The binder covers a patch of a DUF5615 domain-containing protein from Acidobacteriota, where a glycine-rich loop runs between two helices and nonpolar side chains lie among polar ones. It is a nanobody, numbered here sequentially along the chain, as is the target.

Target sequence: MRLLLDECVPKRLKQELLGHETKTVQDMGWAGITNGALLRLADGQFDALLTVDQGIEYQQNLSGLRIGVVVMRAPSNDVDDLRPLLPDVEQALAQVRPGEIAHV

Starting nanobody: QVQLAESGGGLVQPGGSLRLSCSASGGFDRLHYMGWYRQAPGKQRELVASIALIYGDITNYADSVKGRFTISRDNVEKRVYLEMNNLKPEDTAVYYCNAASRDDLYWGQGTQVTVSS

The predicted pose of the binder on its target:
């Protein structure tokens, strides 16, 4: 799937999400764009956003969007704290529907 | 209040070239990103090309246009250009200029590009 990694997700995580067409917000030149604008910009280009921003579900209305969102809950944004979540992330990516938010 | 205006669309034969222009008034210097999307009848709007306006000119292209289209910017004229070469019938669409600031997304009204014999 076409997967977008949010600005705070470490770029090194791309190497561990094989089987996806993975880009970062930085790869796209979208650094500094906030969640509302980011989701509208990514919609139609990506199938899912992977983020650590747990506030996204309270701030954004995803109704009408095709992009899904997977939110990681970890002690930090360090790749070593995120890596253990990747099996659950892969499962969530396989199940997330358009405009849906999944938590892992 | 950023306002985007497209120009340069038209009818062209296959193999021909067009140059689209998008002007940004009311806040070009606040934009982080500008790009071009296109929408053919009955299809979803899709990215064609984009350019980051912050931290260098990072560009991205749809696979279908790589090597044929070039996006560039002119900070003096406050414009973004799309040079379209070797045009094909499948490039026929309304082309929309798009821009993003930190918190907002802006769209132009669109310009028609038609590639036909």
């Amino acid at each position: 799937m076409r997967l977008l990694l949010d600005e705070c997700v470490p770029k090194r995580l791309k190497q561990e999400l094989l089987g996806h067409e993975t880009k970062t917000v930085q790869d796209m030149g979208w650094a500094g764009i906030t969640n509302g604008a980011l989701l509208r910009l990514a919609d139609g280009q990506f199938d899912a956003l992977l983020t650590v921003d747990q506030g996204i579900e309270y701030q954004q209305n995803l109704s009408g969007l095709r992009i899904g969102v997977v939110v990681m809950r970890a002690p930090s944004n360090d790749v070593d704290d995120l890596r253990p979540l990747l099996p659950d992330v892969e499962q969530a990516l396989a199940q997330v529907r358009p405009g849906e938010i999944a938590h892992v | 209040q950023v306002q985007l205006a497209e120009s340069g669309g038209g009818l062209v034969q296959p193999g021909g070239s067009l140059r689209l222009s998008c002007s940004a008034s009311g806040g070009f210097d606040r934009l982080h990103y500008m790009g071009w999307y296109r929408q053919a009848p009955g299809k979803q709007r899709e990215l064609v090309a984009s350019i980051a306006l912050i931290y260098g000119d990072i560009t991205n292209y749809a696979d279908s246009v790589k090597g044929r289209f070039t996006i560039s910017r002119d900070n003096v004229e406050k414009r973004v250009y799309l040079e379209m070469n070797n045009l094909k019938p499948e490039d026929t669409a309304v082309y929309y200029c798009n821009a993003a600031s930190r918190d907002d997304l802006y769209w132009g009204q669109g310009t028609q590009v038609t590639v036909s014999s």

At the outset, the nanobody's three binding loops (CDR1, CDR2 and CDR3) and part of its framework meet target residues between Met28 and Gln45. All structures and outcomes are computed, and none has been tested by experiment. Each step alters the best design so far, called the parent sequence.

## Step 1: S101L

Ser101 in CDR3, which grazes target Ile33, becomes leucine. The change is predicted to be damaging, and the calculation finds no reliable binding arrangement. Leucine may be too bulky for this place in the loop.

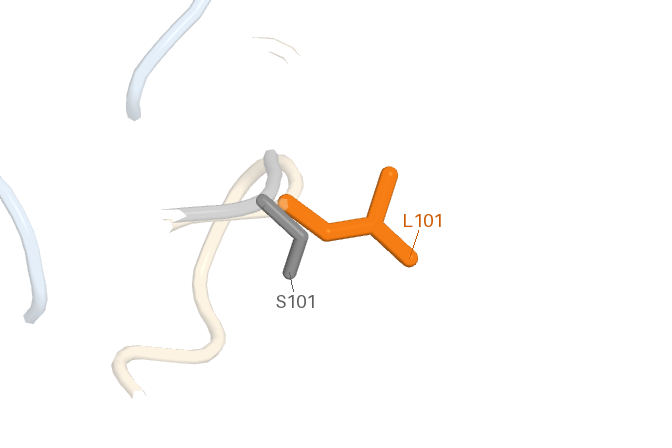
S101L, with no target residue near enough to draw; in the close-ups, old side chains are gray, new ones orange and target residues blue. Dashes in these pictures mark polar contacts in a single prediction; the description keeps to bonds found in a majority of the models.

## Step 2: S101T

The same serine becomes threonine. The calculation strongly favors this variant, which becomes the parent sequence. Thr101 only brushes target Ile33 and Ala37, but contacts shift elsewhere. Binder Tyr33 gains a hydrogen bond to target Gln45, Tyr55 gains one to the backbone of target Ala31, and Ile58 meets target Met28, while binder His32 leaves target Gly32. Threonine's small, branched side chain may steady CDR3 and so reseat the whole nanobody.

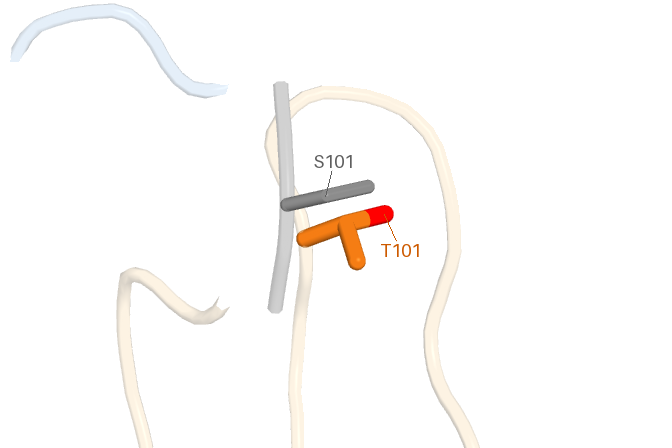
S101T, with no target residue close enough to show.

## Step 3: D103R

Asp103 in CDR3, hydrogen-bonded to target Thr34, becomes arginine. This variant is predicted to bind worse. Arg103 loses the bond and merely skims target Thr34 and Ala37, suggesting that a short hydrogen-bond acceptor fits better.

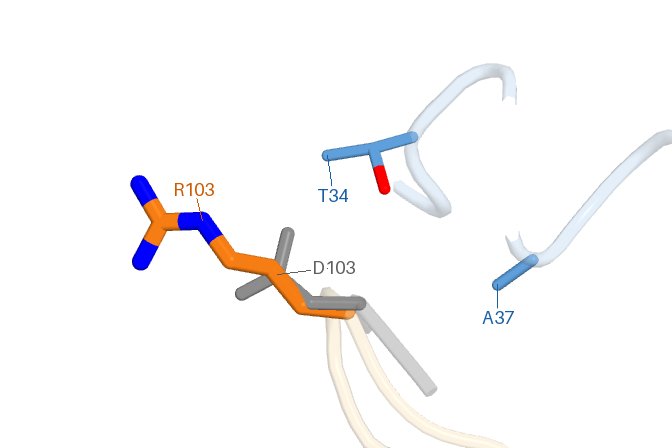
D103R beside target Thr34 and Ala37.

## Step 4: Y33D and D103E

Tyr33 in CDR1, which lies against target Trp30 and Leu41 and bonds to Gln45, becomes aspartate. Asp103, the partner of target Thr34, lengthens to glutamate. The pair is strongly disfavored by the calculation, and no credible complex emerges. Replacing a ring with a charge beside nonpolar residues is a likely cost, though the two effects cannot be separated.

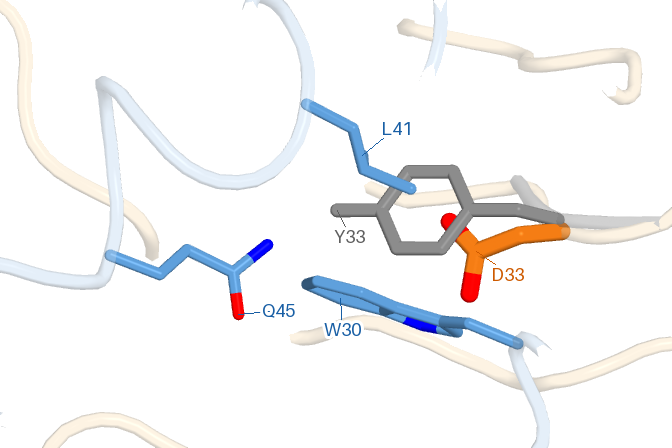
Y33D laid onto the parent's pose, with target Trp30, Leu41 and Gln45.

## Step 5: A52P

Proline replaces Ala52, a CDR2 residue resting on target Gly29. The change is predicted to be severely damaging, leaving the binding mode uncertain. Proline may crowd this close approach or distort the CDR2 backbone.

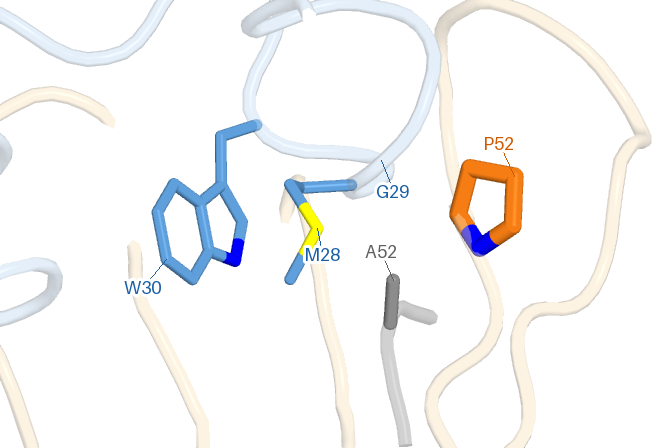
A52P near target Met28, Gly29 and Trp30.

## Step 6: Y55R and D104E

Tyr55 in CDR2 covers target Gly29 and Ala31 and bonds to the latter's backbone; it becomes arginine. Asp104 in CDR3, at the fringe of target Ala37 and Arg40, becomes glutamate. Predicted binding is much worse. Arg55 keeps no lasting contact, and Glu104 only grazes target Ala37. Losing the tyrosine contacts plausibly matters, but either change could contribute.

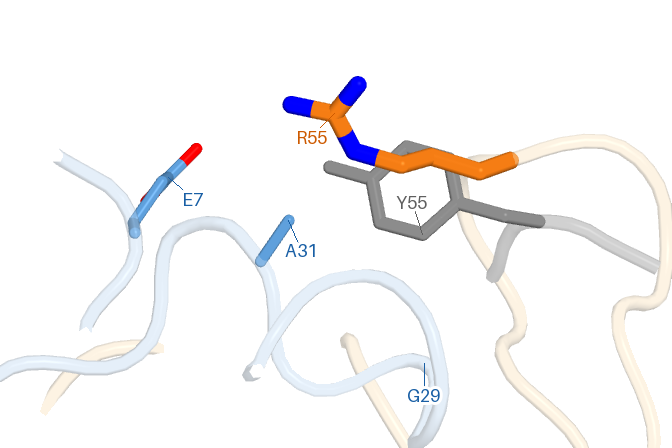
Y55R with target Glu7, Gly29 and Ala31.

## Step 7: A52F

Ala52, against target Gly29, now becomes phenylalanine. The calculation strongly disfavors it and cannot place the nanobody with confidence. There is probably no room for a ring so near the target backbone.

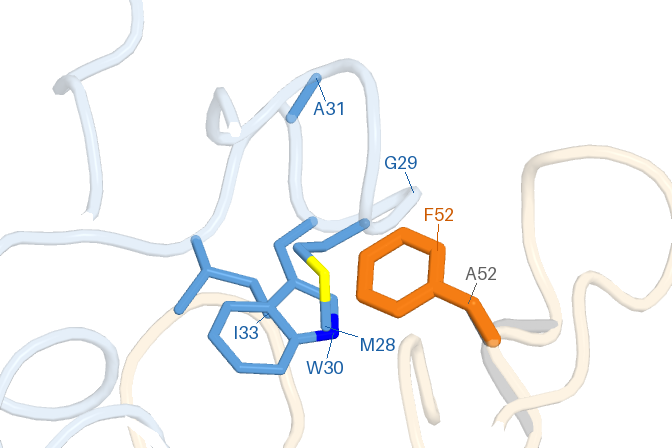
A52F laid onto the parent's pose, with target Met28 to Ala31 and Ile33.

## Step 8: Y55F and I58P

Tyr55 loses the hydroxyl it presents near target Ala31, and Ile58, the CDR2 contact with target Met28, becomes proline. Together they are predicted to be very damaging, with no dependable pose. A lost hydrogen bond, a strained backbone or both could be responsible.

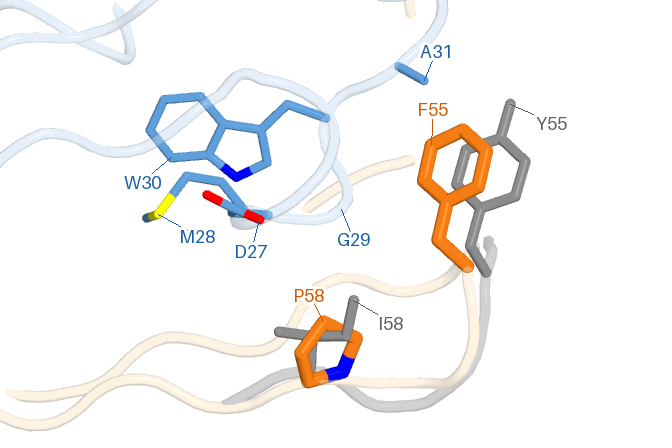
Y55F and I58P laid onto the parent's pose, with target Asp27 to Ala31.

## Step 9: I58P and L105I

Proline again replaces Ile58 beside target Met28, while Leu105 in CDR3, which leans on target Arg40 and Leu41, becomes isoleucine. The variant is predicted to bind far worse and has no settled orientation. Proline is common to this step and the last, which casts suspicion on it without isolating its effect.

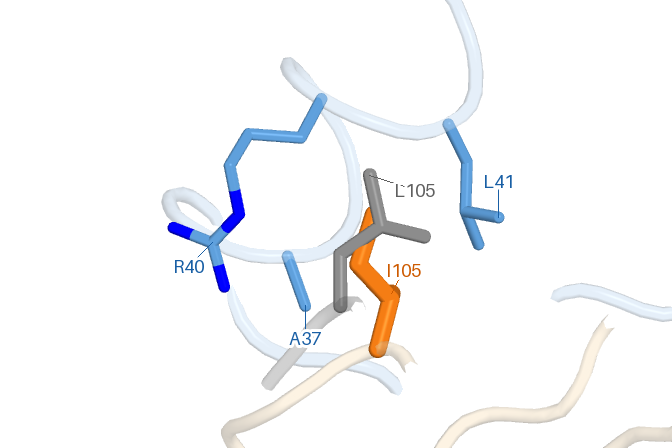
L105I beside target Ala37, Arg40 and Leu41.

## Step 10: A52T

Threonine takes the place of Ala52 over target Gly29. This too is strongly disfavored by the calculation, and no convincing complex forms. Proline, phenylalanine and threonine are all larger than alanine, so limited space is the simplest explanation.

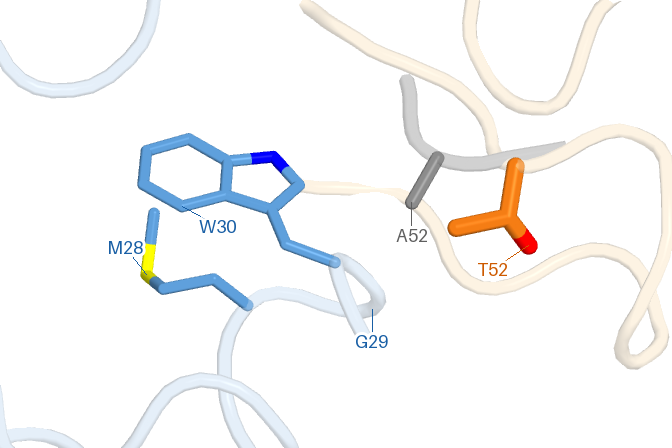
A52T near target Met28, Gly29 and Trp30.

## Step 11: Y55D

Tyr55, which spans target Gly29 and Ala31, alone becomes aspartate. Binding is predicted to be worse. Asp55 hardly reaches target Ala31, and the backbone hydrogen bond is gone. Binder Tyr33 also loses its bond to target Gln45, and Ile58 slides from target Met28 to Gly29. Binder His32 regains target Gly32 and Asn60 bonds to the target Met28 backbone, much as in the starting design. The tyrosine therefore seems to help hold the newer arrangement.

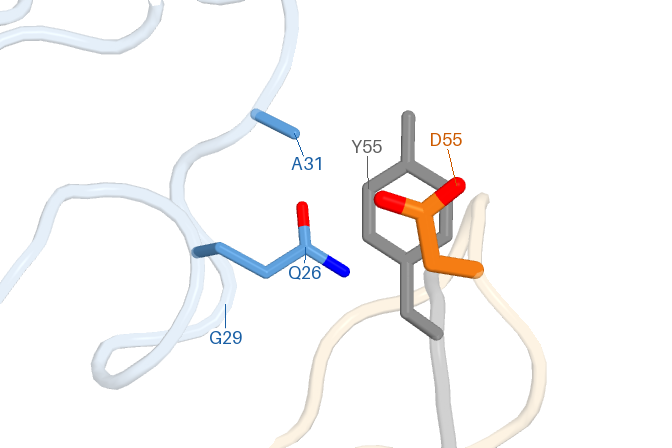
Y55D with target Gln26, Gly29 and Ala31.

## Step 12: H32Y

His32 in CDR1, in contact with target Ile33, becomes tyrosine. The change is predicted to be advantageous and enters the parent sequence. Tyr32 covers both target Gly32 and Ile33, probably because a broader ring can lie across the backbone that glycine leaves exposed.

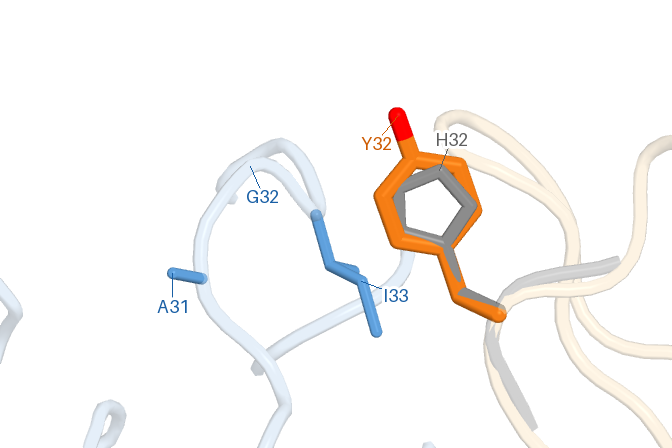
H32Y against target Ala31, Gly32 and Ile33.

## Step 13: Y32N

The new Tyr32, over target Gly32 and Ile33, becomes asparagine. Predicted binding falls sharply. Asn32 retains only target Ile33, and the contacts of binder Tyr33 with target Gln45, Tyr55 with the target Ala31 backbone and Ile58 with target Met28 disappear. A ring here appears to support the wider interface.

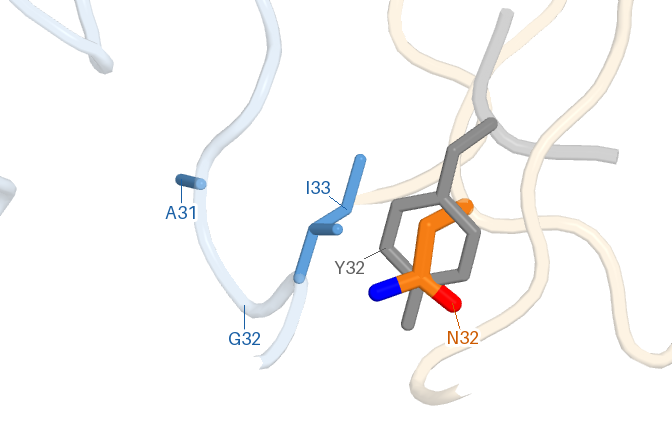
Y32N against target Ala31, Gly32 and Ile33.

## Step 14: R102K

Arg102 in CDR3 touches target Thr34 and hydrogen-bonds to it through its own backbone; it becomes lysine. The change is predicted to be tolerated, with no clear gain, so the parent sequence keeps arginine. Lys102 makes the same contacts, as might be expected of another long, positive side chain.

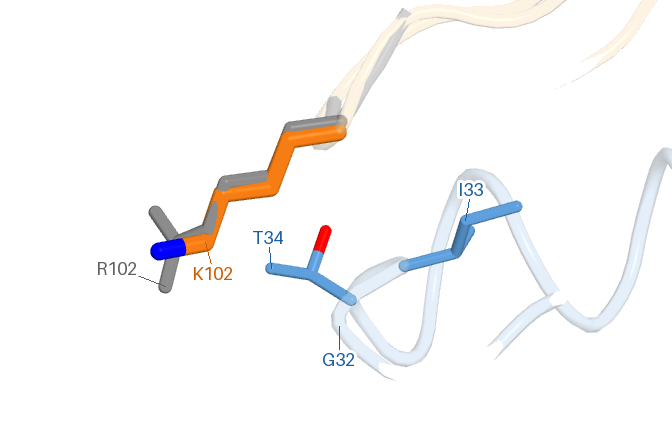
R102K with target Gly32, Ile33 and Thr34.

## Step 15: D29G and A100V

Binder Asp29 in CDR1, which has no regular target contact, becomes glycine. Ala100 in CDR3, just within reach of target Leu41, becomes valine. The calculation favors the pair, and both are carried forward. The new glycine still makes no steady contact, whereas Val100 nestles against target Ile33 and Leu41. Better nonpolar packing is a likely reason, although an effect of glycine on CDR1 cannot be excluded.

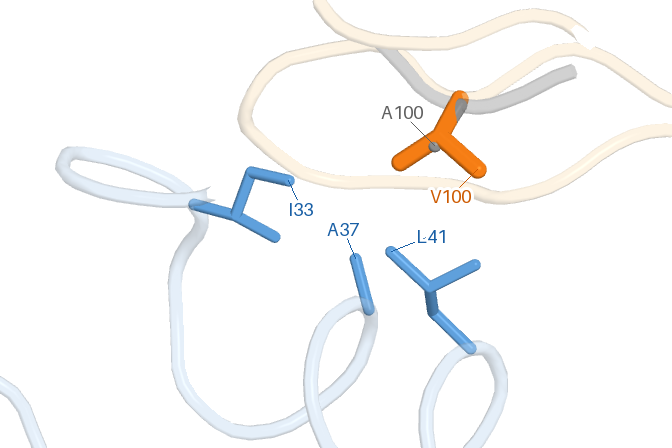
A100V among target Ile33, Ala37 and Leu41.

## Step 16: R102L

Leucine replaces Arg102 at target Thr34. It is predicted to be highly damaging, and the nanobody's placement becomes uncertain. Backbone hydrogen bonds do not explain this, since leucine could make them too. Given the lysine result, length or positive charge may matter.

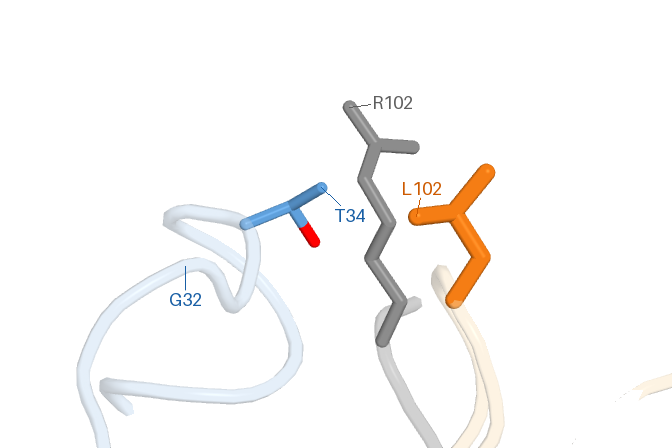
R102L near target Gly32 and Thr34.

## Step 17: R102M and D104F

Arg102, at target Thr34, becomes methionine. Asp104, which in the current parent sequence forms a salt bridge with target Arg40, becomes phenylalanine. This variant is predicted to bind much worse, with no trustworthy pose. It gives up both the salt bridge and the positive charge at binder position 102, and either loss might be enough.

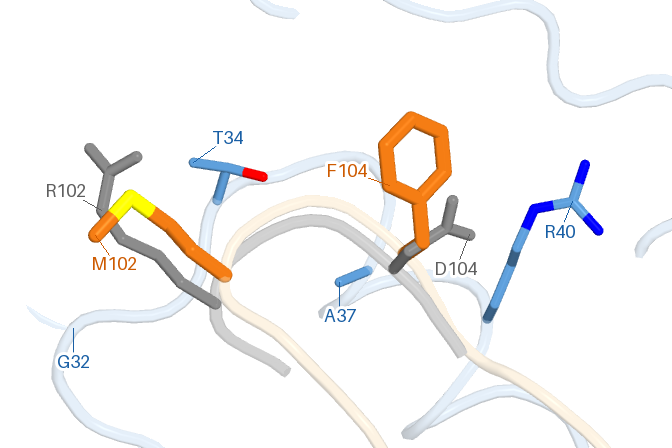
R102M and D104F with target Gly32, Thr34, Ala37 and Arg40.

## Step 18: I54V

Ile54 in CDR2, which makes no consistent target contact, shortens to valine. The calculation is essentially indifferent, and the parent sequence stands. Val54 also stays clear of the target, which probably explains the lack of effect.

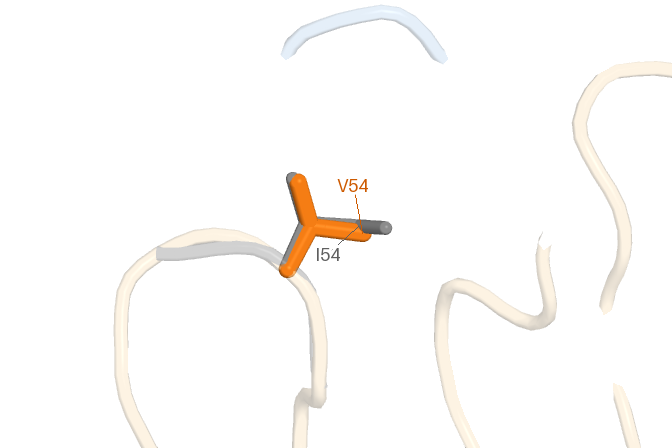
I54V, with no target residue near enough to draw.

## What the target asks of a binder

The best design carries D29G, H32Y, A100V and S101T. Its interface is modelled with confidence, and it is predicted to bind far better than the starting nanobody.

Final sequence: QVQLAESGGGLVQPGGSLRLSCSASGGFGRLYYMGWYRQAPGKQRELVASIALIYGDITNYADSVKGRFTISRDNVEKRVYLEMNNLKPEDTAVYYCNAVTRDDLYWGQGTQVTVSS

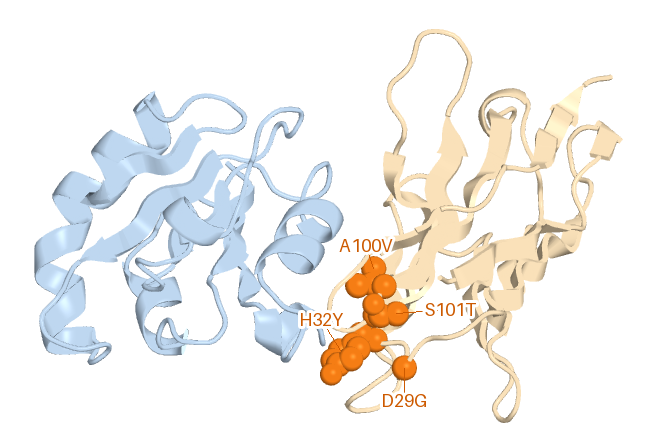
The final complex, with the target pale blue, the binder pale orange and the side chains that differ from the start as orange spheres.

Along the target's Gly29 to Ile33 loop, the predictions favor tyrosines at binder positions 32 and 55, with a small alanine at 52. Binder Tyr33, Val100 and Leu105 surround target Leu41, and Ile58 meets target Met28. Aromatic or nonpolar side chains seem suited to these four sites, though none was changed alone. Threonine at binder position 101 is strongly favored despite its scant contact.

The polar contacts center on the target's Thr34, Arg40 and Gln45. The predictions favor arginine or lysine at binder position 102 and aspartate over arginine at 103, both beside target Thr34. Binder Asp104 pairs with target Arg40, Tyr33 and framework Tyr37 bond to target Gln45, and framework Gln44 bonds to target Arg66.

The calculations argue against enlarging binder Ala52, placing leucine at 101 or 102, or trading the rings at 32 and 55 for short polar side chains. Proline at 58 and the loss of Tyr33 or Asp104 also look risky, on the weaker evidence of paired changes.